Target: Exodeoxyribonuclease 7 small subunit, from Bacteria; the sequence may be one domain of it.

Target sequence: MTDRKSSLAKMFAELEAITAEFETGQIDLEAGLPKFKRGLQLAKILKKRLAQLENEIEEIKTEEVKIPKVHT

Starting binder, the first incumbent: MKKIIKKELLIIILKKLEEEAEELIKEIAEEVEKLFKKAGPPDKSDLSPLYFLIRRFERVGRKFAADAIEELEEEIEELEEEEKKKKKKK

Folding the sequences together gives this model.
């Protein structure tokens, strides 16, 4: 339920689907306006998660830099 | 008339959405640039696909809004001409 990676993946997929729909060029105003609004909402949420991911990436990079010291 | 007012409101909404999308892209571009300076190019990061997706969305959303606004403005002009004709007939 609180798996943020799963929720992020769903939002990413939804934004991608909306984007693809607009890329067809065949969406009219009545269908397109609510999808544009929804896409903006998704993008804003994903942007917020970008800042959170930045913190998580820094933590992972610190741990993984210590780990990827593999033999060559 | 109600038809013209509706279309004018739709134009205002579309322009506001365009502005929000443009602002969002600027904010995300700044975030990515900060990552570039601190950690190098984000080719390996999860951020590249998200950034490119939002850029794609902003581009096509802006085109949709611009085309829709242009069409709405044309419709308003037609309705205004119809209203002028009705007033002259009075």
């Amino acid at each position: 339920m609180t798996d943020r990676k799963s929720s992020l993946a769903k939002m990413f997929a939804e934004l991608e689907a909306i984007t693809a729909e607009f890329e067809t060029g065949q969406i009219d105003l009545e269908a397109g306006l609510p999808k544009f609004k929804r896409g903006l909402q998704l993008a804003k949420i994903l942007k917020k998660r970008l800042a959170q991911l930045e913190n998580e990436i820094e933590e992972i990079k610190t741990e993984e830099v210590k780990i990827p010291k593999v033999h060559t | 008339m109600k038809k013209i007012i509706k279309k004018e409101l739709l134009i205002i909404i579309l322009k506001k959405l365009e502005e929000e999308a443009e602002e969002l892209i600027k904010e995300i571009a700044e975030e990515v640039e900060k990552l570039f300076k601190k950690a190098g190019p984000p080719d390996k990061s999860d951020l590249s696909p998200l950034y490119f997706l939002i850029r794609r969305f902003e581009r096509v959303g802006r085109k949709f809004a611009a085309d829709a606004i242009e069409e709405l403005e044309e419709e308003i002009e037609e309705l205004e001409e119809e209203e002028k004709k009705k007033k002259k007939k009075k």

Every structure and every binding outcome described here was predicted by computer, and none was measured in a lab.

## Variant 1: E20R + L47A + L53V

So here's the deal with the E20R + L47A + L53V variant: it is predicted to bind the target worse than the incumbent, which stays in place. On binder helix 1, Glu20 forms a salt bridge with the target's Lys44. Arg20 loses it and only grazes the target's Leu40. On helix 2, Leu47 rests against the target's Leu50, while Ala47 has no steady partner. Val53 keeps the contacts of Leu53 with the target's Phe12, Leu15 and Glu16. A likely factor is charge: Arg20 brings a positive group towards a positive lysine. The three changes came together, though, so none can be blamed alone.

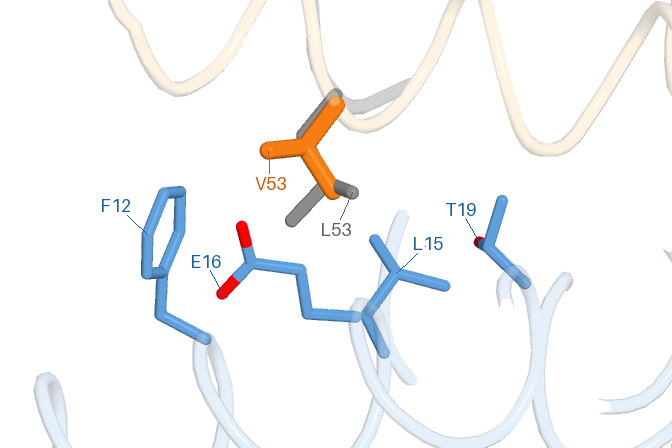
Close-up of L53V near the target's Phe12, Leu15, Glu16 and Thr19, with the old side chain in gray, the new one in orange and the target's residues in blue. Here and below, any dashes link polar atoms that lie close in one sampled model; the discussion ignores those that don't recur across predictions.

## Variant 2: E18W + L24Y + I28L + I54V

My guess is that E18W + L24Y + I28L + I54V weakens predicted binding, so the incumbent stays. In helix 1, Leu24 lies along the target's Ala43, Lys44 and Lys47. Tyr24 keeps Lys44, picks up Leu40 and loses the other two. Trp18 now leans on the target's Phe36, which Glu18 hardly reached, and Leu28 touches more of the target than Ile28 did, adding Ala43, Leu46 and Leu50 to Lys47. In helix 2, Val54 gives up the contact of Ile54 with the target's Ala43. With gains and losses side by side, the contacts don't settle why this variant falls short.

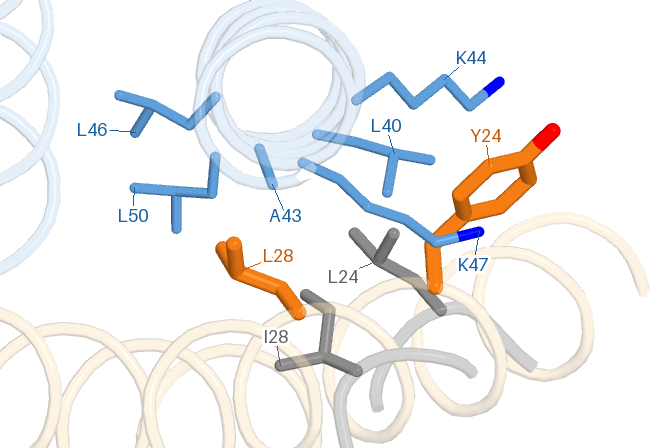
Close-up of L24Y and I28L near the target's Leu40, Ala43, Lys44, Leu46, Lys47 and Leu50.

## Variant 3: L17F + I28T + E31A + A39F

If L17F + I28T + E31A + A39F is applied to the binder, binding is predicted to stay flat, and the incumbent is kept. Leu17, in helix 1, sits against the target's Phe36, Lys37 and Leu40; Phe17 holds all of these and adds Leu33. Thr28 makes only slight contact where Ile28 rested on the target's Lys47. Ala31 still touches the target's Leu50 and removes a negative charge that sat close to the target's Glu54. In the loop between the helices, Phe39 reaches the target's Ile57. Perhaps the added greasy contact offsets what Thr28 gives up.

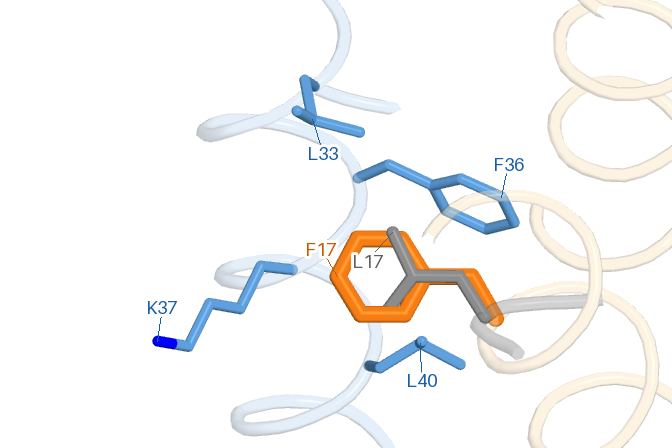
Close-up of L17F near the target's Leu33, Phe36, Lys37 and Leu40.

## Variant 4: A21Q + L53M + F57I + L72F

Affinity of the binder for the target following A21Q + L53M + F57I + L72F, with the incumbent as reference, is predicted to decrease by a large margin. The incumbent stays. The model no longer settles on a placement for this binder, so there are no new contacts to read. What is at stake is clear from the old ones. Phe57, in helix 2, nestles among the target's Leu15, Ile18, Thr19, Phe36, Gly39 and Leu40. Leu53 covers Phe12, Leu15 and Glu16, Ala21 touches Phe36, and Leu72 touches Leu29, all on the target. Isoleucine lacks the aromatic ring of Phe57, which may matter here, but the variant doesn't separate the four changes.

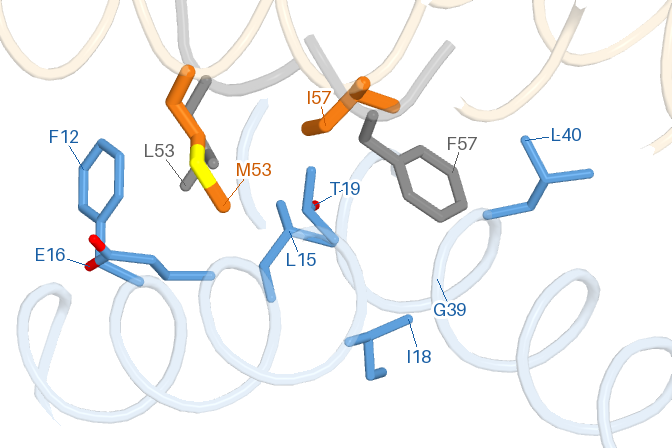
Close-up of F57I and L53M near the target's Phe12, Leu15, Glu16, Ile18, Thr19, Gly39 and Leu40.

## Variant 5: L24Q + L47M + L72M

Here's my read on L24Q + L47M + L72M: probably a loss in predicted affinity, with the incumbent unchanged. Gln24 still touches the target's Lys44 and gains a hydrogen bond to Lys47, but it drops the contact with Ala43. The two methionines, both in helix 2, keep the partners of the leucines they replace: the target's Leu50 for residue 47 and Leu29 for residue 72. The polar glutamine is the most visible difference, and one hydrogen bond may not repay the lost greasy contact. That is an inference, since the methionines came along too.

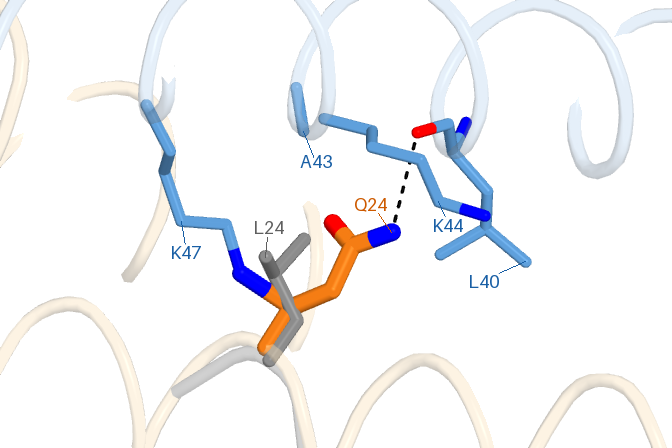
Close-up of L24Q near the target's Leu40, Ala43, Lys44 and Lys47.

## Variant 6: E27D + L35H + L47I

So here's the deal with the E27D + L35H + L47I variant: it is predicted to bind the target about the same, and the incumbent stays. Glu27, in helix 1, both touches the target's Lys47 and pairs with its charge; Asp27 keeps the touch but loses the salt bridge. Near the end of that helix, His35 stays against the target's Glu54 and adds a hydrogen bond to it. Ile47 keeps the target's Leu50 and also reaches Glu54. A plausible reading is that these small gains balance the lost charge pair.

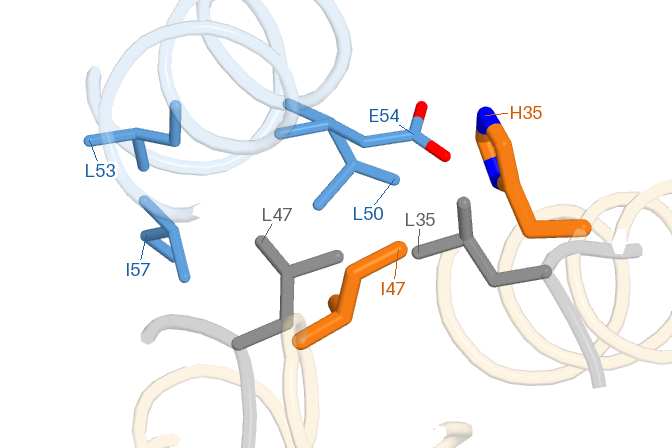
Close-up of L47I and L35H near the target's Leu50, Leu53, Glu54 and Ile57.

## Variant 7: E31K + F57M + F64I

My guess is that E31K + F57M + F64I weakens predicted binding severely, so the incumbent holds. Again the model finds no dependable placement. In the incumbent, Phe57 and Phe64 are the big aromatic anchors of helix 2. Phe57 occupies the surface around the target's Leu15, Phe36 and Leu40, and Phe64 spans Phe22, Ile27, Leu29, Gly32, Leu33 and Phe36. Both changes swap an aromatic ring for an aliphatic chain, a reasonable suspect. Lys31, which replaces a glutamate near the target's Leu50 and Glu54, can't be ruled in or out.

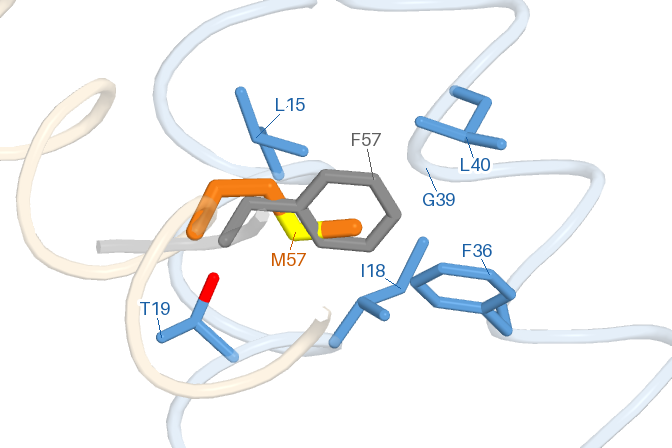
Close-up of F57M near the target's Leu15, Ile18, Thr19, Phe36, Gly39 and Leu40.

## Variant 8: L24A + E27W + L50F + G61F

If L24A + E27W + L50F + G61F is applied to the binder, binding is predicted to go down a long way, and the incumbent remains. No trustworthy pose comes out of the model. Ala24 is too short to cover what Leu24 covers on the target's Ala43, Lys44 and Lys47. Trp27 can't form the salt bridge that Glu27 makes with Lys47. Leu50, in helix 2, sits among the target's Phe12, Leu46 and Leu50, and Gly61 lies close to Phe36 with little contact. Larger side chains at 50 and 61 may simply not fit, though nothing here isolates them.

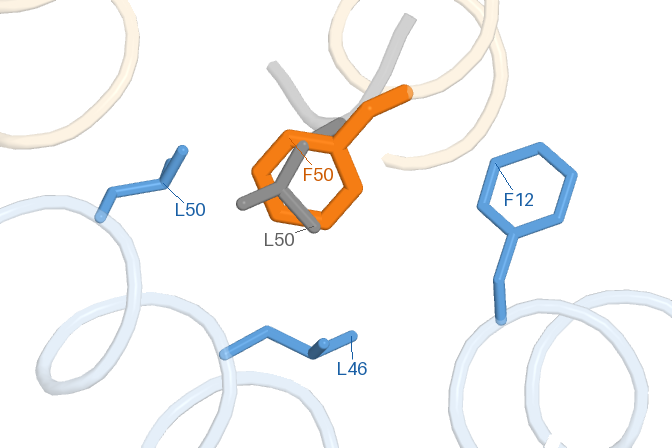
Close-up of L50F near the target's Phe12, Leu46 and Leu50.

## Variant 9: L17G + E31L + R62V

Affinity of the binder for the target following L17G + E31L + R62V, with the incumbent as reference, is predicted to decrease sharply. The incumbent is retained, and the modelled complex has no reliable arrangement. Gly17 has no side chain to replace Leu17 against the target's Phe36, Lys37 and Leu40, and that gap is a natural suspect. Leu31 would take a negative charge away from the neighborhood of the target's Glu54, while Arg62 had little contact to lose. The separate effects of these changes remain unknown.

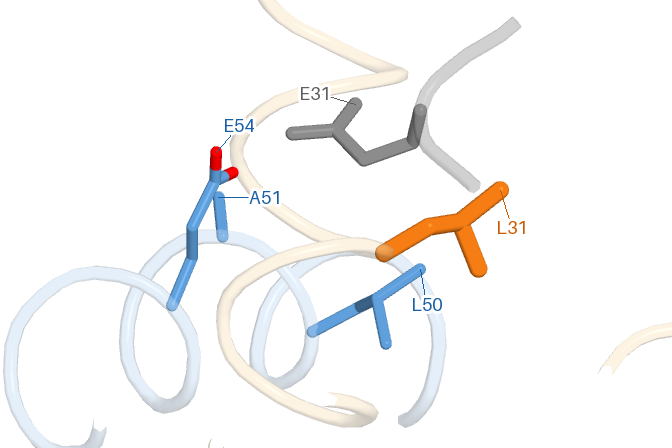
E31L laid onto the earlier design's pose, near the target's Leu50, Ala51 and Glu54.

## Variant 10: E31I + K38R + A68Q

Here's my read on E31I + K38R + A68Q: probably a gain in predicted affinity. This variant becomes the incumbent, and all three changes are carried forward. Glu31 touched the target's Leu50 with its negative charge near Glu54. Ile31 drops that charge and lies against Lys47, Leu50 and Ala51. In the loop, Lys38 had no steady partner, whereas Arg38 forms salt bridges with the target's Glu54 and Glu58. Gln68, in helix 2, now rests on the target's Leu29. Greasy contact and better-matched charge both fit the gain, but the three changes share the credit.

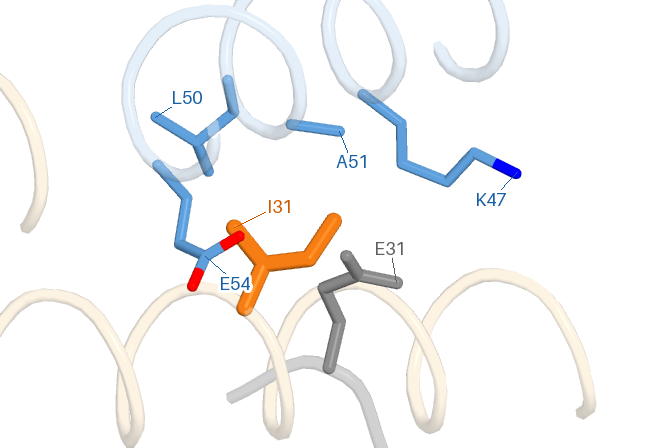
Close-up of E31I near the target's Lys47, Leu50, Ala51 and Glu54.

## Variant 11: L17Q + L35W + L50N

So here's the deal with the L17Q + L35W + L50N variant: it is predicted to bind the target worse, so the incumbent from variant 10 stays. Gln17 gains a hydrogen bond to the backbone of the target's Leu33 but loses contact with Lys37. Trp35 gains a hydrogen bond to Glu54 and leaves the target's Leu50. Asn50 keeps only Phe12, giving up the target's Leu46 and Leu50. Polar side chains at 17 and 50 probably suit this greasy surface poorly, and the new hydrogen bonds don't appear to make up for it.

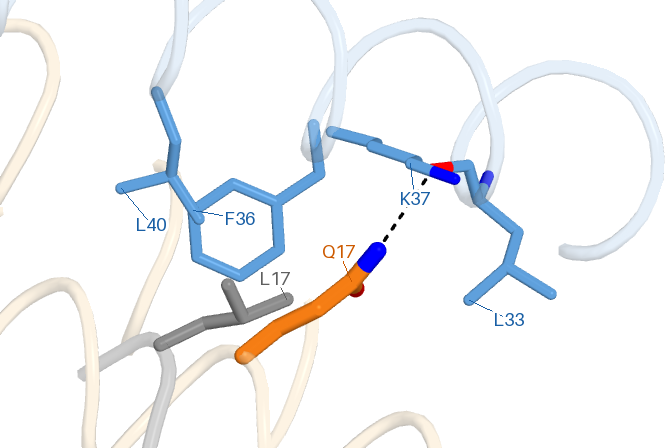
Close-up of L17Q near the target's Leu33, Phe36, Lys37 and Leu40.

## Variant 12: I13T + E18K + K34R + P49K

My guess is that I13T + E18K + K34R + P49K strengthens predicted binding. The variant takes over as the incumbent, with all four changes carried forward. Early in helix 1, Thr13 has a looser hold on the target's Leu33 than Ile13 had, and Lys18, like Glu18, scarcely meets Phe36. Further along, Arg34 forms a salt bridge with the target's Glu54, where Lys34 had only touched it. At the start of helix 2, Lys49 stays against Phe12 just as Pro49 did. The new charge pair is a plausible contributor, but the variant doesn't isolate it.

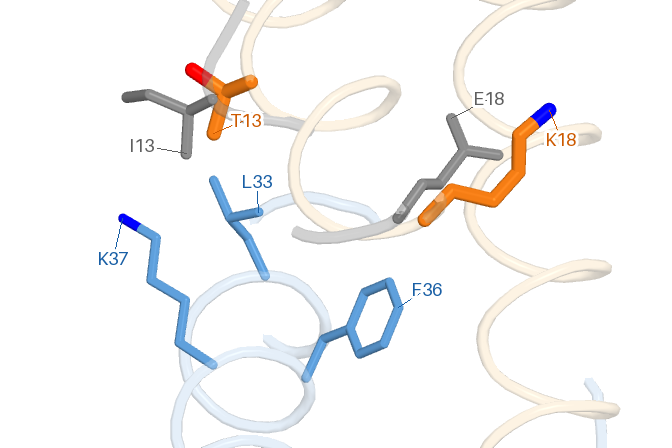
Close-up of I13T and E18K near the target's Leu33, Phe36 and Lys37.

## Variant 13: E27D + L35I + P42K

If E27D + L35I + P42K is applied to the binder, binding is predicted to stay flat, and the incumbent is kept. Asp27 holds the salt bridge with the target's Lys47 and touches it as well. Ile35 widens the contact of Leu35 with Glu54 to include the target's Leu53 and Ile57. In the loop, Pro42 rested on Leu53, and Lys42 finds no steady partner. The extra reach of Ile35 may offset the loss at 42; the negative charge at 27 is preserved either way.

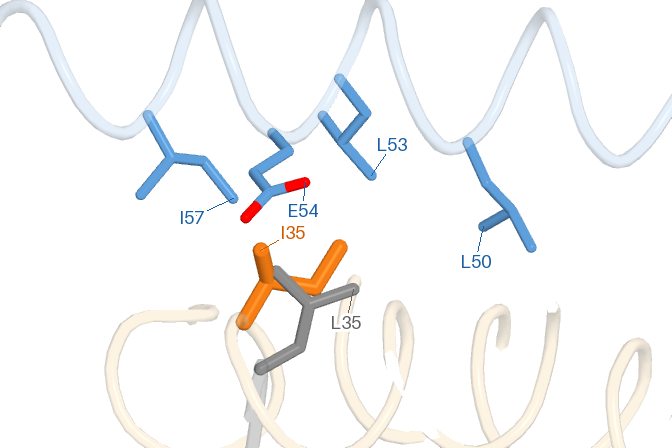
Close-up of L35I near the target's Leu50, Leu53, Glu54 and Ile57.

## Variant 14: L14M + L24V + R34K + V60A

Affinity of the binder for the target following L14M + L24V + R34K + V60A, with the incumbent as reference, is predicted to be maintained. The incumbent stays. Met14 keeps the contact with the target's Leu29. Val24 still covers Ala43 and Lys44 but no longer reaches Lys47. Lys34 loses the salt bridge with Glu54, and Ala60, in helix 2, keeps Phe22 while letting go of Glu23. Residues 14, 24 and 60 all remain nonpolar, which may be why these trims are tolerated. The result also cautions against giving Arg34 too much credit.

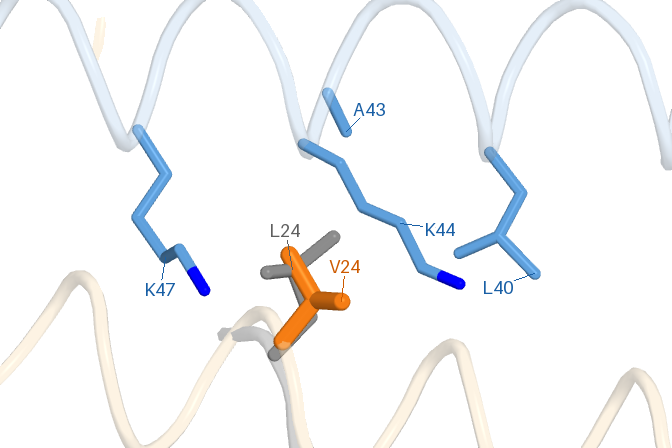
Close-up of L24V near the target's Leu40, Ala43, Lys44 and Lys47.

## Variant 15: R38L + F57I + G61W + Q68M

Here's my read on R38L + F57I + G61W + Q68M: probably a loss in predicted affinity, leaving the incumbent as it was. Ile57 keeps only Thr19, abandoning the target's Leu15, Ile18, Phe36, Gly39 and Leu40. Trp61 moves into much of that space, touching Leu15, Phe22, Phe36, Gly39 and Leu40 and making a hydrogen bond to Thr19. Leu38 and Met68 keep the contacts of the residues they replace, with the target's Ile57 and Leu29. It seems that a tryptophan at 61 doesn't fully stand in for the phenylalanine at 57, though the other changes may contribute.

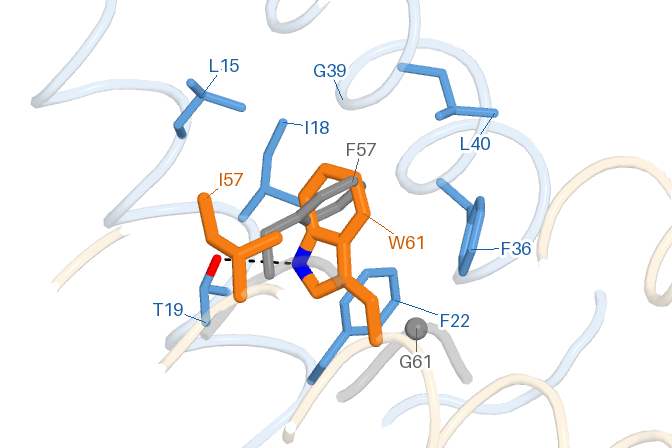
Close-up of F57I and G61W near the target's Leu15, Ile18, Thr19, Phe22, Phe36, Gly39 and Leu40.

## Variant 16: L10F + L50I + Q68E

So here's the deal with the L10F + L50I + Q68E variant: it is predicted to bind the target about the same, and the incumbent stays. Phe10, near the start of helix 1, settles on the target's Leu29 and Leu33, which Leu10 only skimmed. Ile50 keeps the target's Phe12 and Leu50 but loses Leu46. Glu68 still rests on Leu29. Isoleucine is as greasy as leucine, which probably helps it pass at 50, and the new contact from Phe10 may cover the small loss.

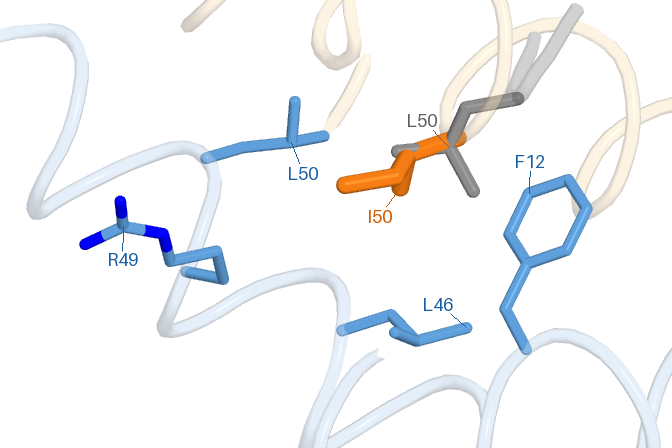
Close-up of L50I near the target's Phe12, Leu46, Arg49 and Leu50.

## Variant 17: L14M + L17K + F64S

My guess is that L14M + L17K + F64S weakens predicted binding drastically, so the incumbent remains. The model can't place this binder with any assurance. Lys17 puts a charge where Leu17 met the target's Phe36, Lys37 and Leu40, close to a lysine of like charge. Ser64 is small and polar where Phe64 covered Phe22, Ile27, Asp28, Leu29 and Gly32. Either change could plausibly be costly on such a greasy surface, and the variant doesn't tell them apart.

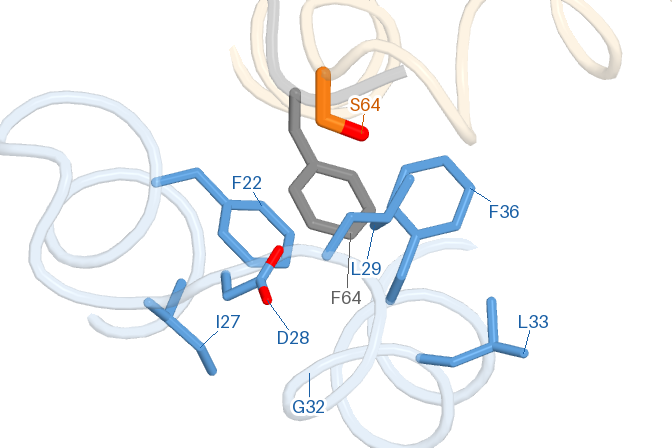
Close-up of F64S near the target's Phe22, Ile27, Asp28, Leu29, Gly32, Leu33 and Phe36.

## Variant 18: I31D + L35K + F57M + V60Q

If I31D + L35K + F57M + V60Q is applied to the binder, binding is predicted to go down steeply, and the incumbent stays. Asp31 swaps the contacts with the target's Leu50 and Ala51 for a salt bridge with Lys47. Met57 holds Phe36, Gly39 and Leu40 and gains Thr19, but loses Leu15 and Ile18. Lys35 and Gln60 keep their predecessors' partners: Glu54 for one, Phe22 and Glu23 for the other. Polar or charged groups replacing greasy ones may explain part of the drop, yet the surviving contacts don't account for its size.

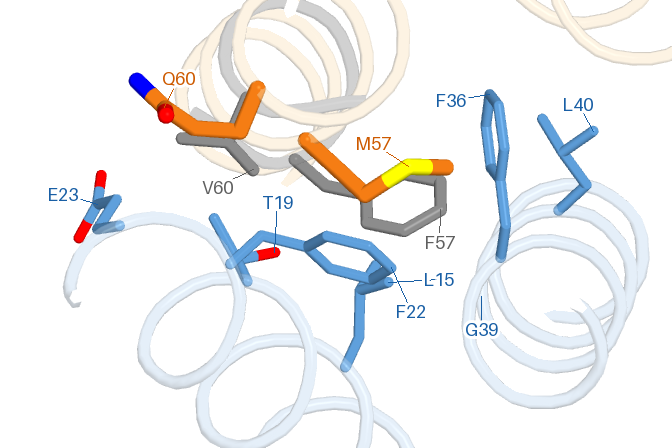
Close-up of F57M and V60Q near the target's Leu15, Thr19, Phe22, Glu23, Phe36, Gly39 and Leu40.

## Variant 19: E20D + L50Y + L53T

Affinity of the binder for the target following E20D + L50Y + L53T, with the incumbent as reference, is predicted to decrease, and the incumbent stays. Asp20 has the same charge as Glu20 but a shorter side chain, and it loses the salt bridge with the target's Lys44. Tyr50 keeps Phe12 but leaves the target's Leu46 and Leu50. Thr53 touches the same residues as Leu53: Phe12, Leu15 and Glu16. The lost charge pair and the thinner contact at 50 are both reasonable suspects, and they can't be separated here.

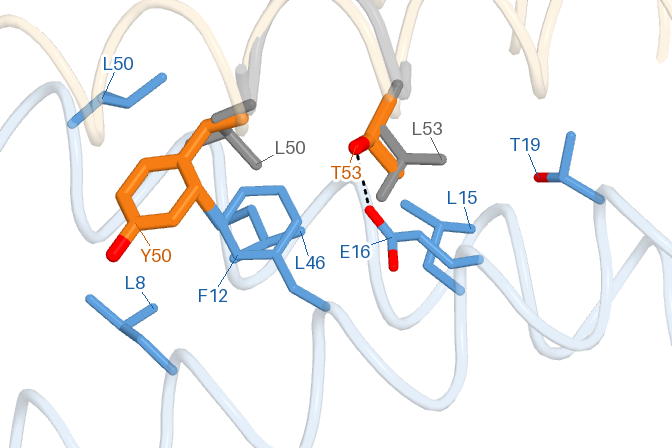
Close-up of L53T and L50Y near the target's Leu8, Phe12, Leu15, Glu16, Thr19, Leu46 and Leu50.

## The final design

The overall best is the incumbent set by variant 12. It carries E31I + K38R + A68Q and I13T + E18K + K34R + P49K, and it is predicted to bind far better than the starting design.

Final binder: MKKIIKKELLIITLKKLKEEAEELIKEIAEIVERLFKRAGPPDKSDLSKLYFLIRRFERVGRKFAADQIEELEEEIEELEEEEKKKKKKK

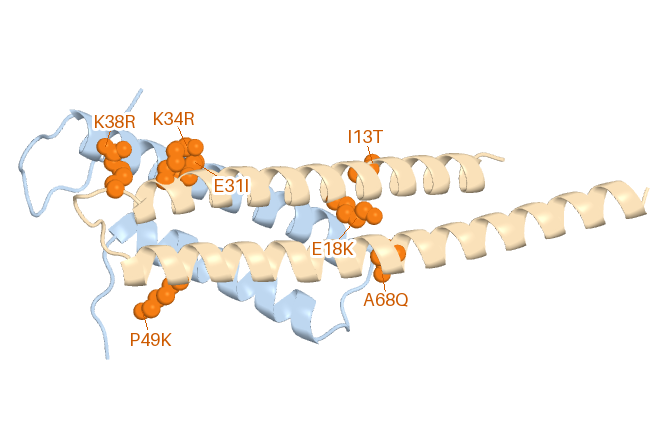
The whole final complex, with the target in pale blue, the binder in pale orange and the side chains that differ from the start as orange spheres.

## What this target wants from a binder

The predictions favor two helices that lay greasy side chains along the target, with charges placed at the edges. In helix 2, the clearest request is for Phe57: every variant that replaces it, with isoleucine or methionine, is predicted to bind worse. Phe64 looks similar, though its replacements always came with other changes. Leucine is the safe choice at 53. At 50, isoleucine also passes, while asparagine, phenylalanine and tyrosine appear only in losing variants.

In helix 1, position 17 wants a large greasy residue: leucine or phenylalanine holds up, while glycine, glutamine and lysine all sit in losing variants. Position 24 accepts leucine or valine. Position 31 does best with isoleucine, and lysine, aspartate and even leucine appear in sharp losses.

For charge, the predictions favor a negative residue at 27, facing the target's Lys47, and glutamate at 20, facing Lys44. Positive residues at 34 and 38 suit the acidic stretch around the target's Glu54 and Glu58, though the salt bridge from Arg34 seems dispensable. Arg56, never changed here, pairs with the target's Glu16 and Glu23 and is sensibly left alone.

What to avoid, on these predictions, is polar or charged groups in the greasy core and bulky residues at Gly61. Because the changes came in groups, most of these lessons are leanings, not proofs.